# Reshaping a nanobody against the staphylococcal beta-lactamase repressor

The target was the beta-lactamase repressor from Staphylococcus.

Target sequence: MTEKAPDISNAEWEIINVLWTQSPLSANHIIEQVQQSKAWNEKTIRTLITRLYKKGLLSREKQDGVYQYTPTVEEDYMKYEKTKTLVNQLYGGDVKSLVLNFVEQKELNEQDLQELHDLLEDLDK

Starting nanobody, numbered sequentially along the chain: QVQLVESGGGLVQAGGSLRLSCAASGFTGKIYVTYWYRQAPGKEREWVAAIHWNEGDTEYADSVKGRFTISRDNAKNTVYLQMNSLKPEDTAVYYCYVISGREYWGQGTQVTVSA

Structure prediction before any mutation:
Amino acid sequence: MTEKAPDISNAEWEIINVLWTQSPLSANHIIEQVQQSKAWNEKTIRTLITRLYKKGLLSREKQDGVYQYTPTVEEDYMKYEKTKTLVNQLYGGDVKSLVLNFVEQKELNEQDLQELHDLLEDLDK
Amino acid sequence: QVQLVESGGGLVQAGGSLRLSCAASGFTGKIYVTYWYRQAPGKEREWVAAIHWNEGDTEYADSVKGRFTISRDNAKNTVYLQMNSLKPEDTAVYYCYVISGREYWGQGTQVTVSA
Repeated sequence: MTEKAPDISNAEWEIINVLWTQSPLSANHIIEQVQQSKAWNEKTIRTLITRLYKKGLLSREKQDGVYQYTPTVEEDYMKYEKTKTLVNQLYGGDVKSLVLNFVEQKELNEQDLQELHDLLEDLDK
Repeated sequence: QVQLVESGGGLVQAGGSLRLSCAASGFTGKIYVTYWYRQAPGKEREWVAAIHWNEGDTEYADSVKGRFTISRDNAKNTVYLQMNSLKPEDTAVYYCYVISGREYWGQGTQVTVSA
């Protein structure tokens, strides 16, 4: 296994996130869910669904004359790959620099820091 | 253990034909889509053809339409790429790419088309 995963646009990512939360869904149900948080028209969302299907990131099957869509990839896998790409591009592959940046920006509260400390102790075993 | 094994590559004269196979084994989940990609020396990997397992839908890059046909054998978990009317421009390493919960790439098979 030697090559990059297919690119997913930010807009396409919003679509597949809905389906990782609840699938299978029809296009109309995907539209309803996406429109709870995005001001996108139906045509835009249908275009994104079609692009994801053509990329092989959604499968579909007719039920009672209506296509039902399901993600073809696991959420945890895709999130890890996207994060790894981000770390490589922005931090030269140095994961600790990503974490340090969040610490420096005060994005981690006392509980977050304690949990990270505990995790690091477990890894040193 | 998941494996994708490409076969059927080789040397062929322009105008000739080859049939590539991508045999999948060790998958515990459903295979949703299989693609063929190719990469010529010094170039980026490019998409060639796709088959969606549920619907049987097929798609082709413009450069191969009418010459290449993708098909599958469900019983063998195998996808084929029939390549006809081959041109020197088709010379590349051909990779199969499968989506089943994750993205999987084969190791590739060399196709060389001589003038």

Every structure and binding outcome here was computed, not measured.

## 1. S100L, G101R and Y104I

We begin in the nanobody's CDR3, where S100L, G101R and Y104I together underperformed the starting design in silico. S100 had only grazed target T72, and Y104 had no lasting contact, but G101 had made backbone hydrogen bonds with target T72 and E74. The variant could not be placed reliably, perhaps because such a close backbone approach left little room for arginine.

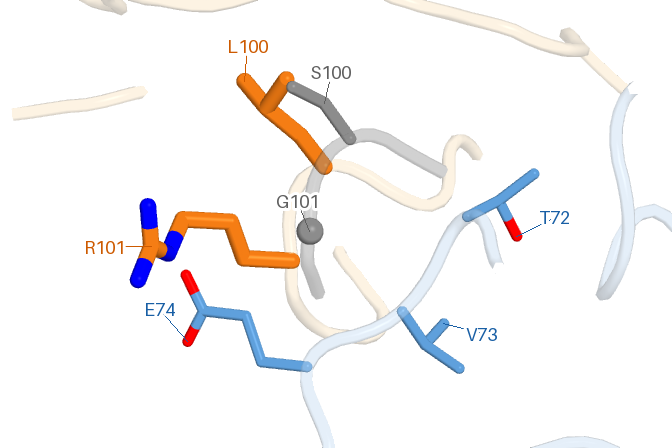
G101R and S100L overlaid on the earlier pose near target T72, V73 and E74, with old side chains gray, new ones orange and target residues blue. The close-ups each come from a single predicted structure, whose polar contacts are dashed; the text goes by what most predictions agree on, which may be fewer bonds.

## 2. H52Q, E55W and I99W

Next came H52Q and E55W in CDR2 with I99W in CDR3, and the predicted effect was negative. Binder H52 had rested against target Y53, E55 against target Y67, and I99 against target G56 and T72. No dependable pose emerged. Two bulky tryptophans may have crowded the interface, so the starting design remained the running best.

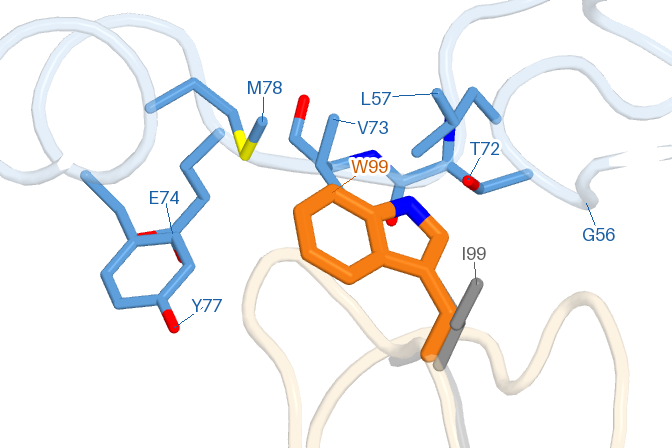
I99W overlaid on the earlier pose near target G56, T72 and Y77.

## 3. Y35F and R102H

With Y35F in CDR1 and R102H in CDR3, the nanobody was predicted to bind far more tightly. Notice what it gave up. Binder Y35 had hydrogen-bonded to the backbone of target K54, K55 and G56, whereas phenylalanine kept only the packing on K55 and G56. H102 replaced arginine's salt bridge to target E74 with a hydrogen bond and still lay against target Y77, which gained a hydrogen bond from binder E103's backbone.

Burying polar groups costs them their water, so the lost bonds may have been worth little. Neither mutation could be credited alone, and both entered the running best.

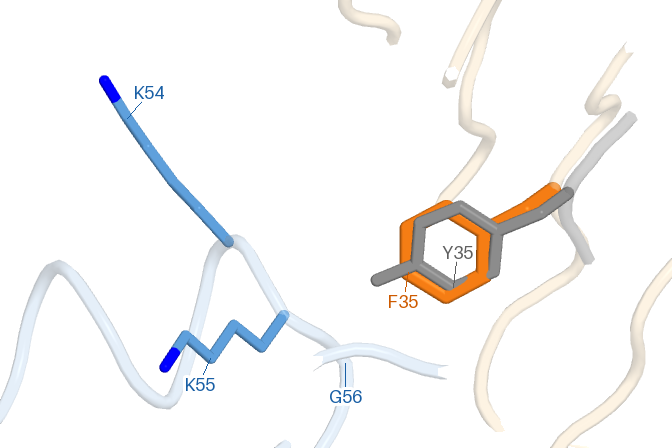
Y35F beside target K54, K55 and G56.

## 4. D57Y, I99L and G101S

Combining D57Y in CDR2 with I99L and G101S in CDR3 was expected to reduce affinity sharply. Binder D57 had hydrogen-bonded to target Y53 and formed a salt bridge with target R60, which neutral tyrosine cannot do. The other mutations altered the side chains at target G56 and T72, and the model found no trustworthy arrangement.

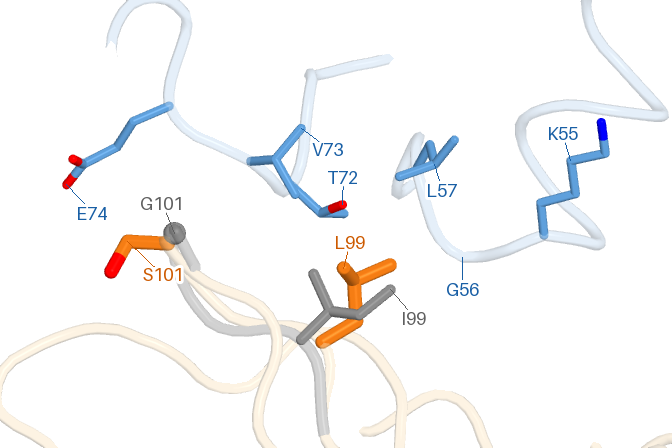
I99L and G101S overlaid on the earlier pose near target G56, T72 and E74.

## 5. Y32D and V33T

The CDR1 pair Y32D and V33T underperformed the running best badly in silico. Binder Y32 had covered target S59 and T72, while V33 had sat against target G56. The pose became uncertain, plausibly because a short acid and a polar threonine were poor substitutes for ring and methyl packing.

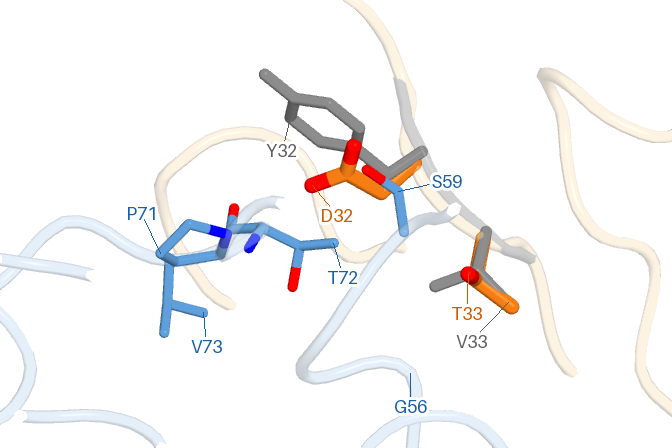
Y32D and V33T overlaid on the earlier pose near target G56, S59 and T72.

## 6. Y32S and S100R

For Y32S in CDR1 and S100R in CDR3, the predicted effect was negative. Serine scarcely reached target S59 and T72, and R100 only brushed T72, as S100 had. Binder E103 gained packing on target A5, but this apparently did not make up for the missing ring.

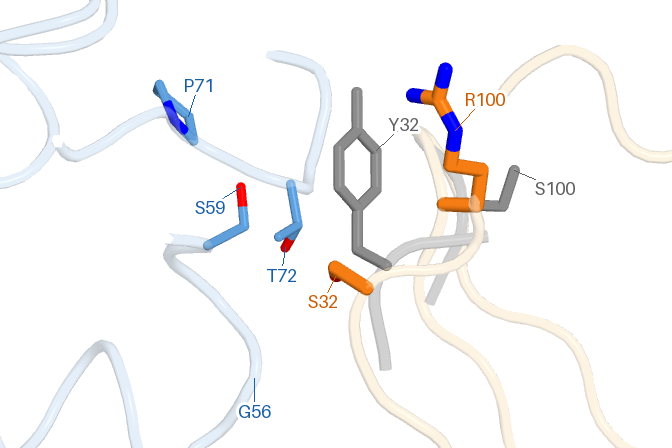
Y32S and S100R beside target S59, P71 and T72.

## 7. Y32L and S100T

At the same positions, Y32L with S100T was predicted to bind more weakly than the running best. Leucine held on to target T72 but lost S59, and T100 stayed at the margin of T72. This suggested that being hydrophobic was not enough at binder position 32.

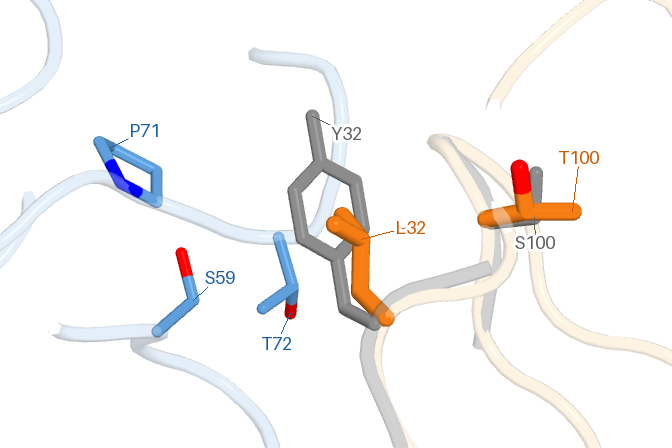
Y32L and S100T beside target S59, P71 and T72.

## 8. F35E

On its own, F35E in CDR1 was expected to reduce affinity. The ring had packed on target K55 and G56, whereas glutamate hardly met K55, and binder Y97 lost its contact with target P6. You might expect an acid to pair with the nearby lysines, but no salt bridge appeared. The site seemed to favor a broad, uncharged surface.

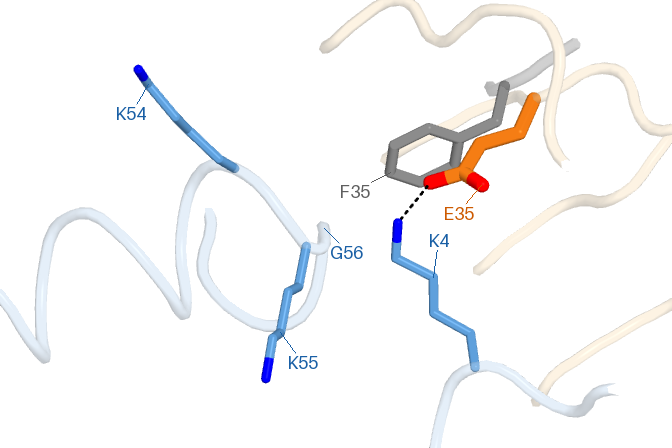
F35E beside target K54, K55 and G56.

## 9. Y97E and G101Q

Two CDR3 mutations, Y97E and G101Q, had a strongly negative predicted effect. Binder Y97 had lain on target A5 and P6, small apolar residues that offer a carboxylate little. Glutamine also added bulk where G101 had met the target backbone. Either could explain why no convincing complex was modelled.

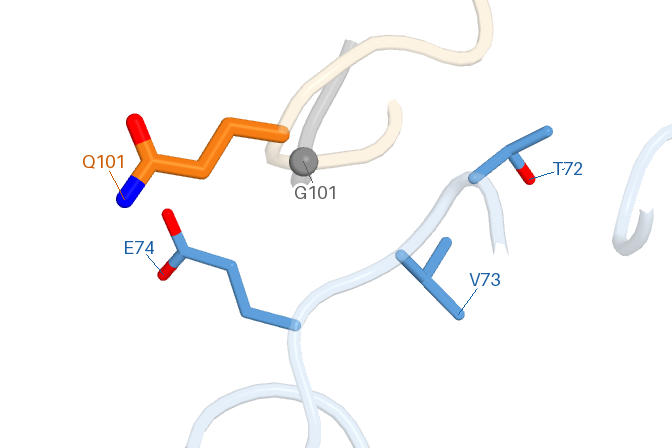
G101Q overlaid on the earlier pose near target T72, V73 and E74.

## 10. Y32F, D57T and I99L

Y32F, D57T and I99L, one in each CDR, gave a variant predicted to bind much more weakly. These look like mild changes, yet the binding mode was left unresolved. Threonine removed the charge facing target R60, leucine shifted the branching against target G56 and T72, and phenylalanine dropped the hydroxyl from the ring on target S59 and T72. Their effects could not be separated.

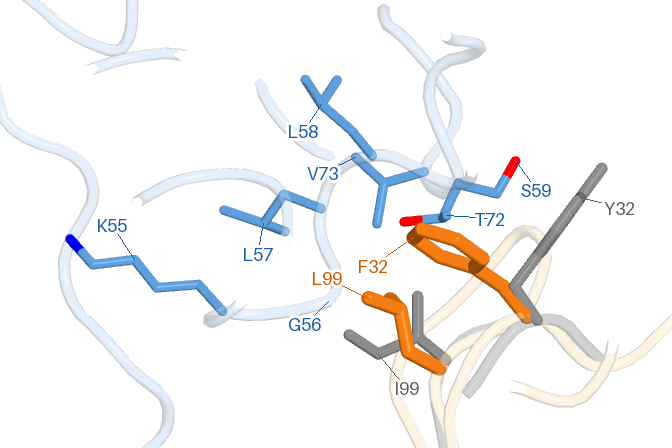
Y32F and I99L overlaid on the earlier pose near target G56, S59 and T72.

## 11. H52L, E55Y and Y97M

H52L and E55Y in CDR2, joined by Y97M in CDR3, underperformed by a wide margin in silico. The variant lost the rings that had packed on target Y53, A5 and P6, along with the acid beside target R60 and Y67. With no reliable pose, we could only suspect that flat rings and negative charge had suited those patches better.

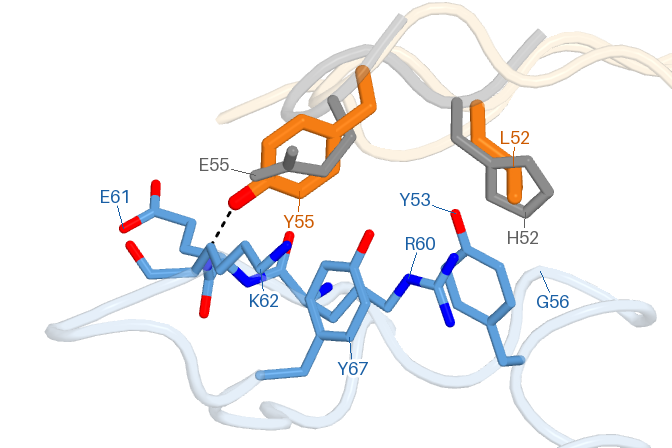
E55Y and H52L with target Y53, R60 and Y67.

## 12. N54V

The single CDR2 mutation N54V was expected to enhance affinity. Asparagine had only skimmed target S59, R60 and E61, while valine packed on E61. A glutamate has an apolar stem, which a compact branched side chain could plausibly cover. Target P6 also gained contact with binder E103 and lost it with binder Y97. V54 joined the running best.

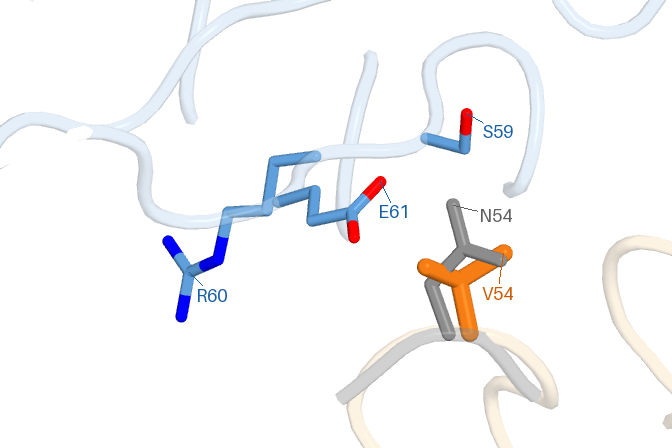
N54V beside target S59, R60 and E61.

## 13. V54K, E103H and Y104R

V54K in CDR2, with E103H and Y104R in CDR3, was predicted to bind more weakly. The new lysine kept the packing on target E61 and added a salt bridge. H103 retained glutamate's contacts with target A5, P6 and Y77 and also reached target K4, while R104, like Y104, had no steady partner. These richer contacts did not explain the outcome.

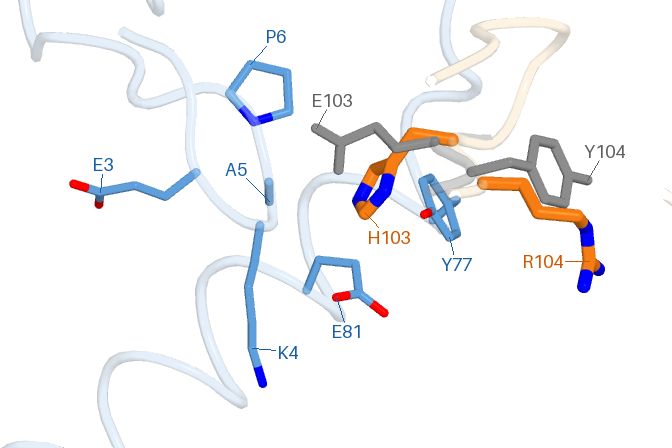
E103H and Y104R near target K4, A5, P6 and Y77.

## 14. D57W and G101L

For D57W in CDR2 and G101L in CDR3, the predicted effect was heavily negative. Tryptophan removed the acid that had engaged target Y53 and R60, and leucine put a side chain at the backbone pairing with target T72 and E74. The nanobody had no well-defined placement, consistent with lost charge, crowding or both.

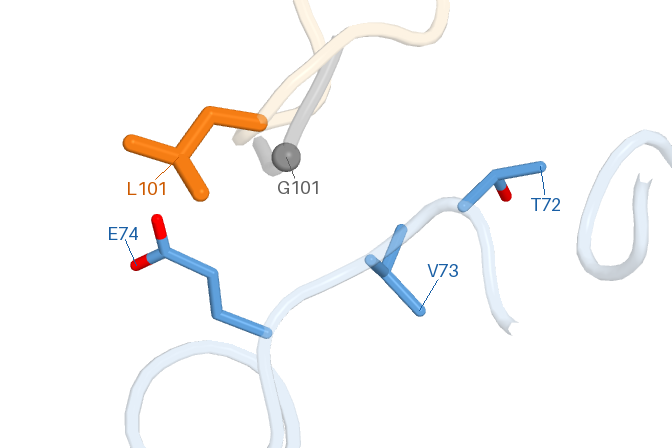
G101L overlaid on the earlier pose near target T72, V73 and E74.

## 15. Y32M

Tested alone, Y32M in CDR1 underperformed the running best in silico. Methionine, like leucine earlier, touched target T72 but no longer packed on S59. Elsewhere, binder E59 gained packing on target K54, and binder E103 lost target P6. This isolated change supported the idea that tyrosine's broad ring helped by spanning S59 and T72.

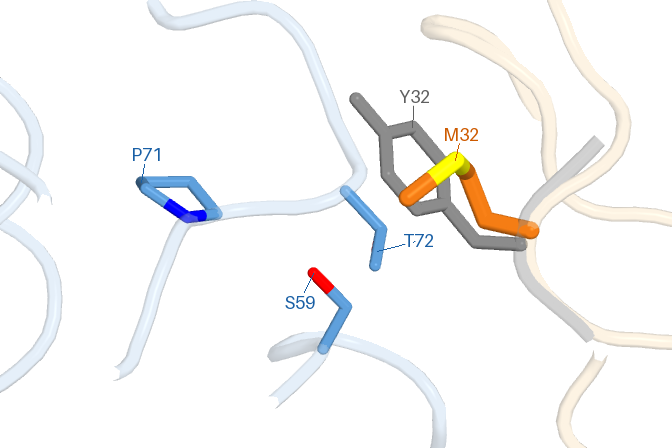
Y32M beside target S59, P71 and T72.

## 16. I99Q, G101H and H102D

Within CDR3, I99Q, G101H and H102D were expected to reduce affinity greatly. Glutamine made the packing against target G56 and T72 more polar, and histidine filled the glycine position. Aspartate put a negative charge where H102 had hydrogen-bonded to target E74, inviting repulsion. No credible pose remained to tell these liabilities apart.

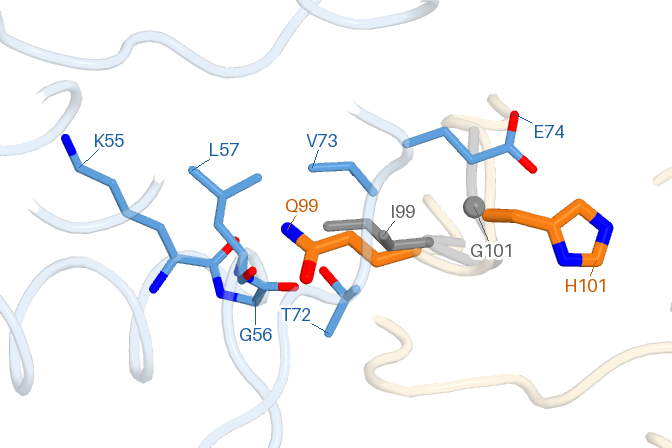
G101H and I99Q overlaid on the earlier pose near target G56, T72 and E74.

## 17. Y32L and Y104A

Pairing Y32L in CDR1 with Y104A in CDR3 led to much weaker predicted binding. The ring on target S59 and T72 was gone, and this time the pose was uncertain. Binder Y104 had no persistent target contact, so the contacts did not account for the size of the drop. It may have supported the loop's shape.

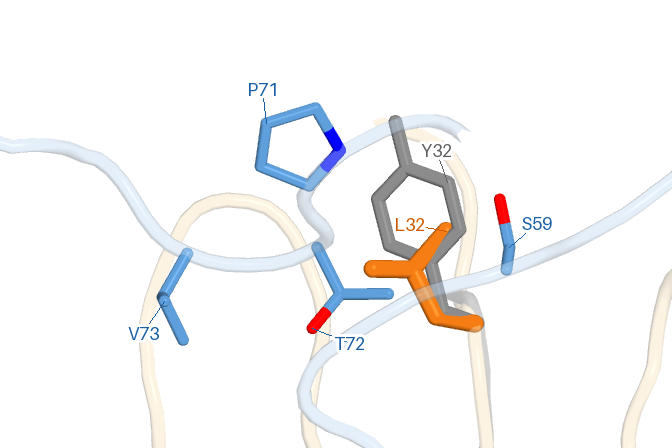
Y32L overlaid on the earlier pose near target S59, P71 and T72.

## 18. E55D, S100G and E103S

E55D in CDR2, with S100G and E103S in CDR3, outperformed the running best in silico. Binder E55 had packed on target R60, E61 and Y67. The shorter aspartate kept only R60 of these, but formed a salt bridge with it and a hydrogen bond to target Y53.

Binder S103 gave up glutamate's packing on target A5, P6 and Y77, kept the hydrogen bonds to Y77, and bonded to the backbone of target K4. G100, like serine, only grazed target T72, while binder Y104 now met target M1. Smaller residues may have let the target's N-terminus settle along CDR3, though no mutation was isolated. All three were kept.

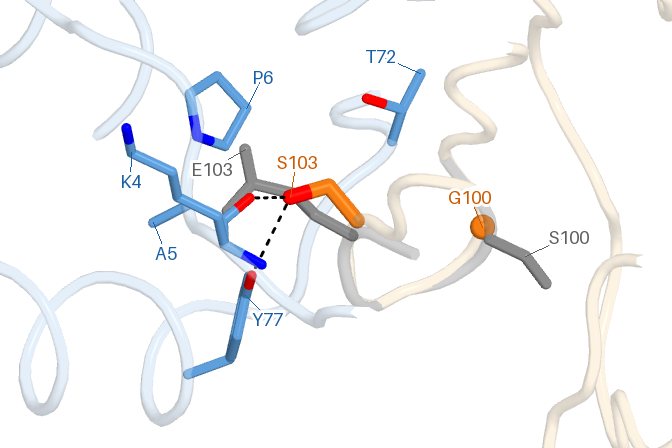
E103S and S100G near target K4, A5, P6, T72 and Y77.

## The resulting design

That variant was the overall best, carrying Y35F, N54V, E55D, S100G, R102H and E103S. It had a confidently modelled interface and was predicted to bind far more tightly than the starting nanobody.

Final sequence: QVQLVESGGGLVQAGGSLRLSCAASGFTGKIYVTFWYRQAPGKEREWVAAIHWVDGDTEYADSVKGRFTISRDNAKNTVYLQMNSLKPEDTAVYYCYVIGGHSYWGQGTQVTVSA

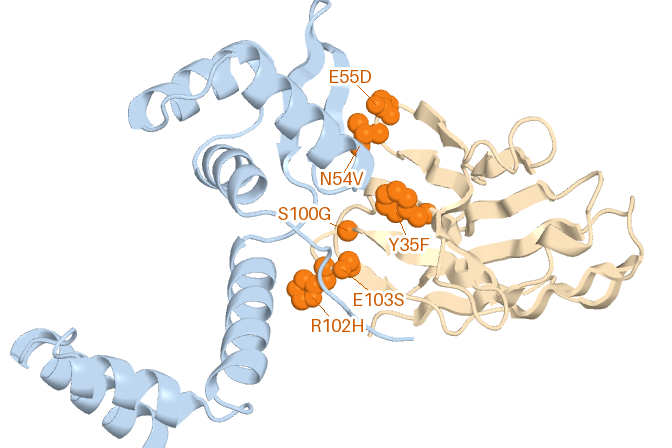
The final complex, with the target pale blue, the binder pale orange and side chains that differ from the start as orange spheres.

So what did this target want? In CDR1, the predictions favored tyrosine at 32 across target S59 and T72, and phenylalanine at 35 on target K55 and G56, with V33 alongside. In CDR2, they favored valine at 54 against target E61 and short acids at 55 and 57 facing target R60. Binder H52 packed on target Y53, and binder E59 paired with target K54.

In CDR3, the favored design kept Y97 on target P6, I99 on target G56 and T72, and G101 bonded to the target backbone. It placed histidine at 102 against target E3, E74 and Y77, and a small polar residue at 103 for target K4 and Y77. Binder Y104 and framework V2, L4 and W105 met the target's N-terminus.

The predictions argued against nonaromatic residues at binder position 32 and an acid at 35. Every variant that replaced H52, D57, Y97, I99 or G101 lost a reliable pose, although always with other mutations present. Overall, the predictions favored preserving that core and refining the fit around it, and an extra salt bridge alone was no guarantee of improvement.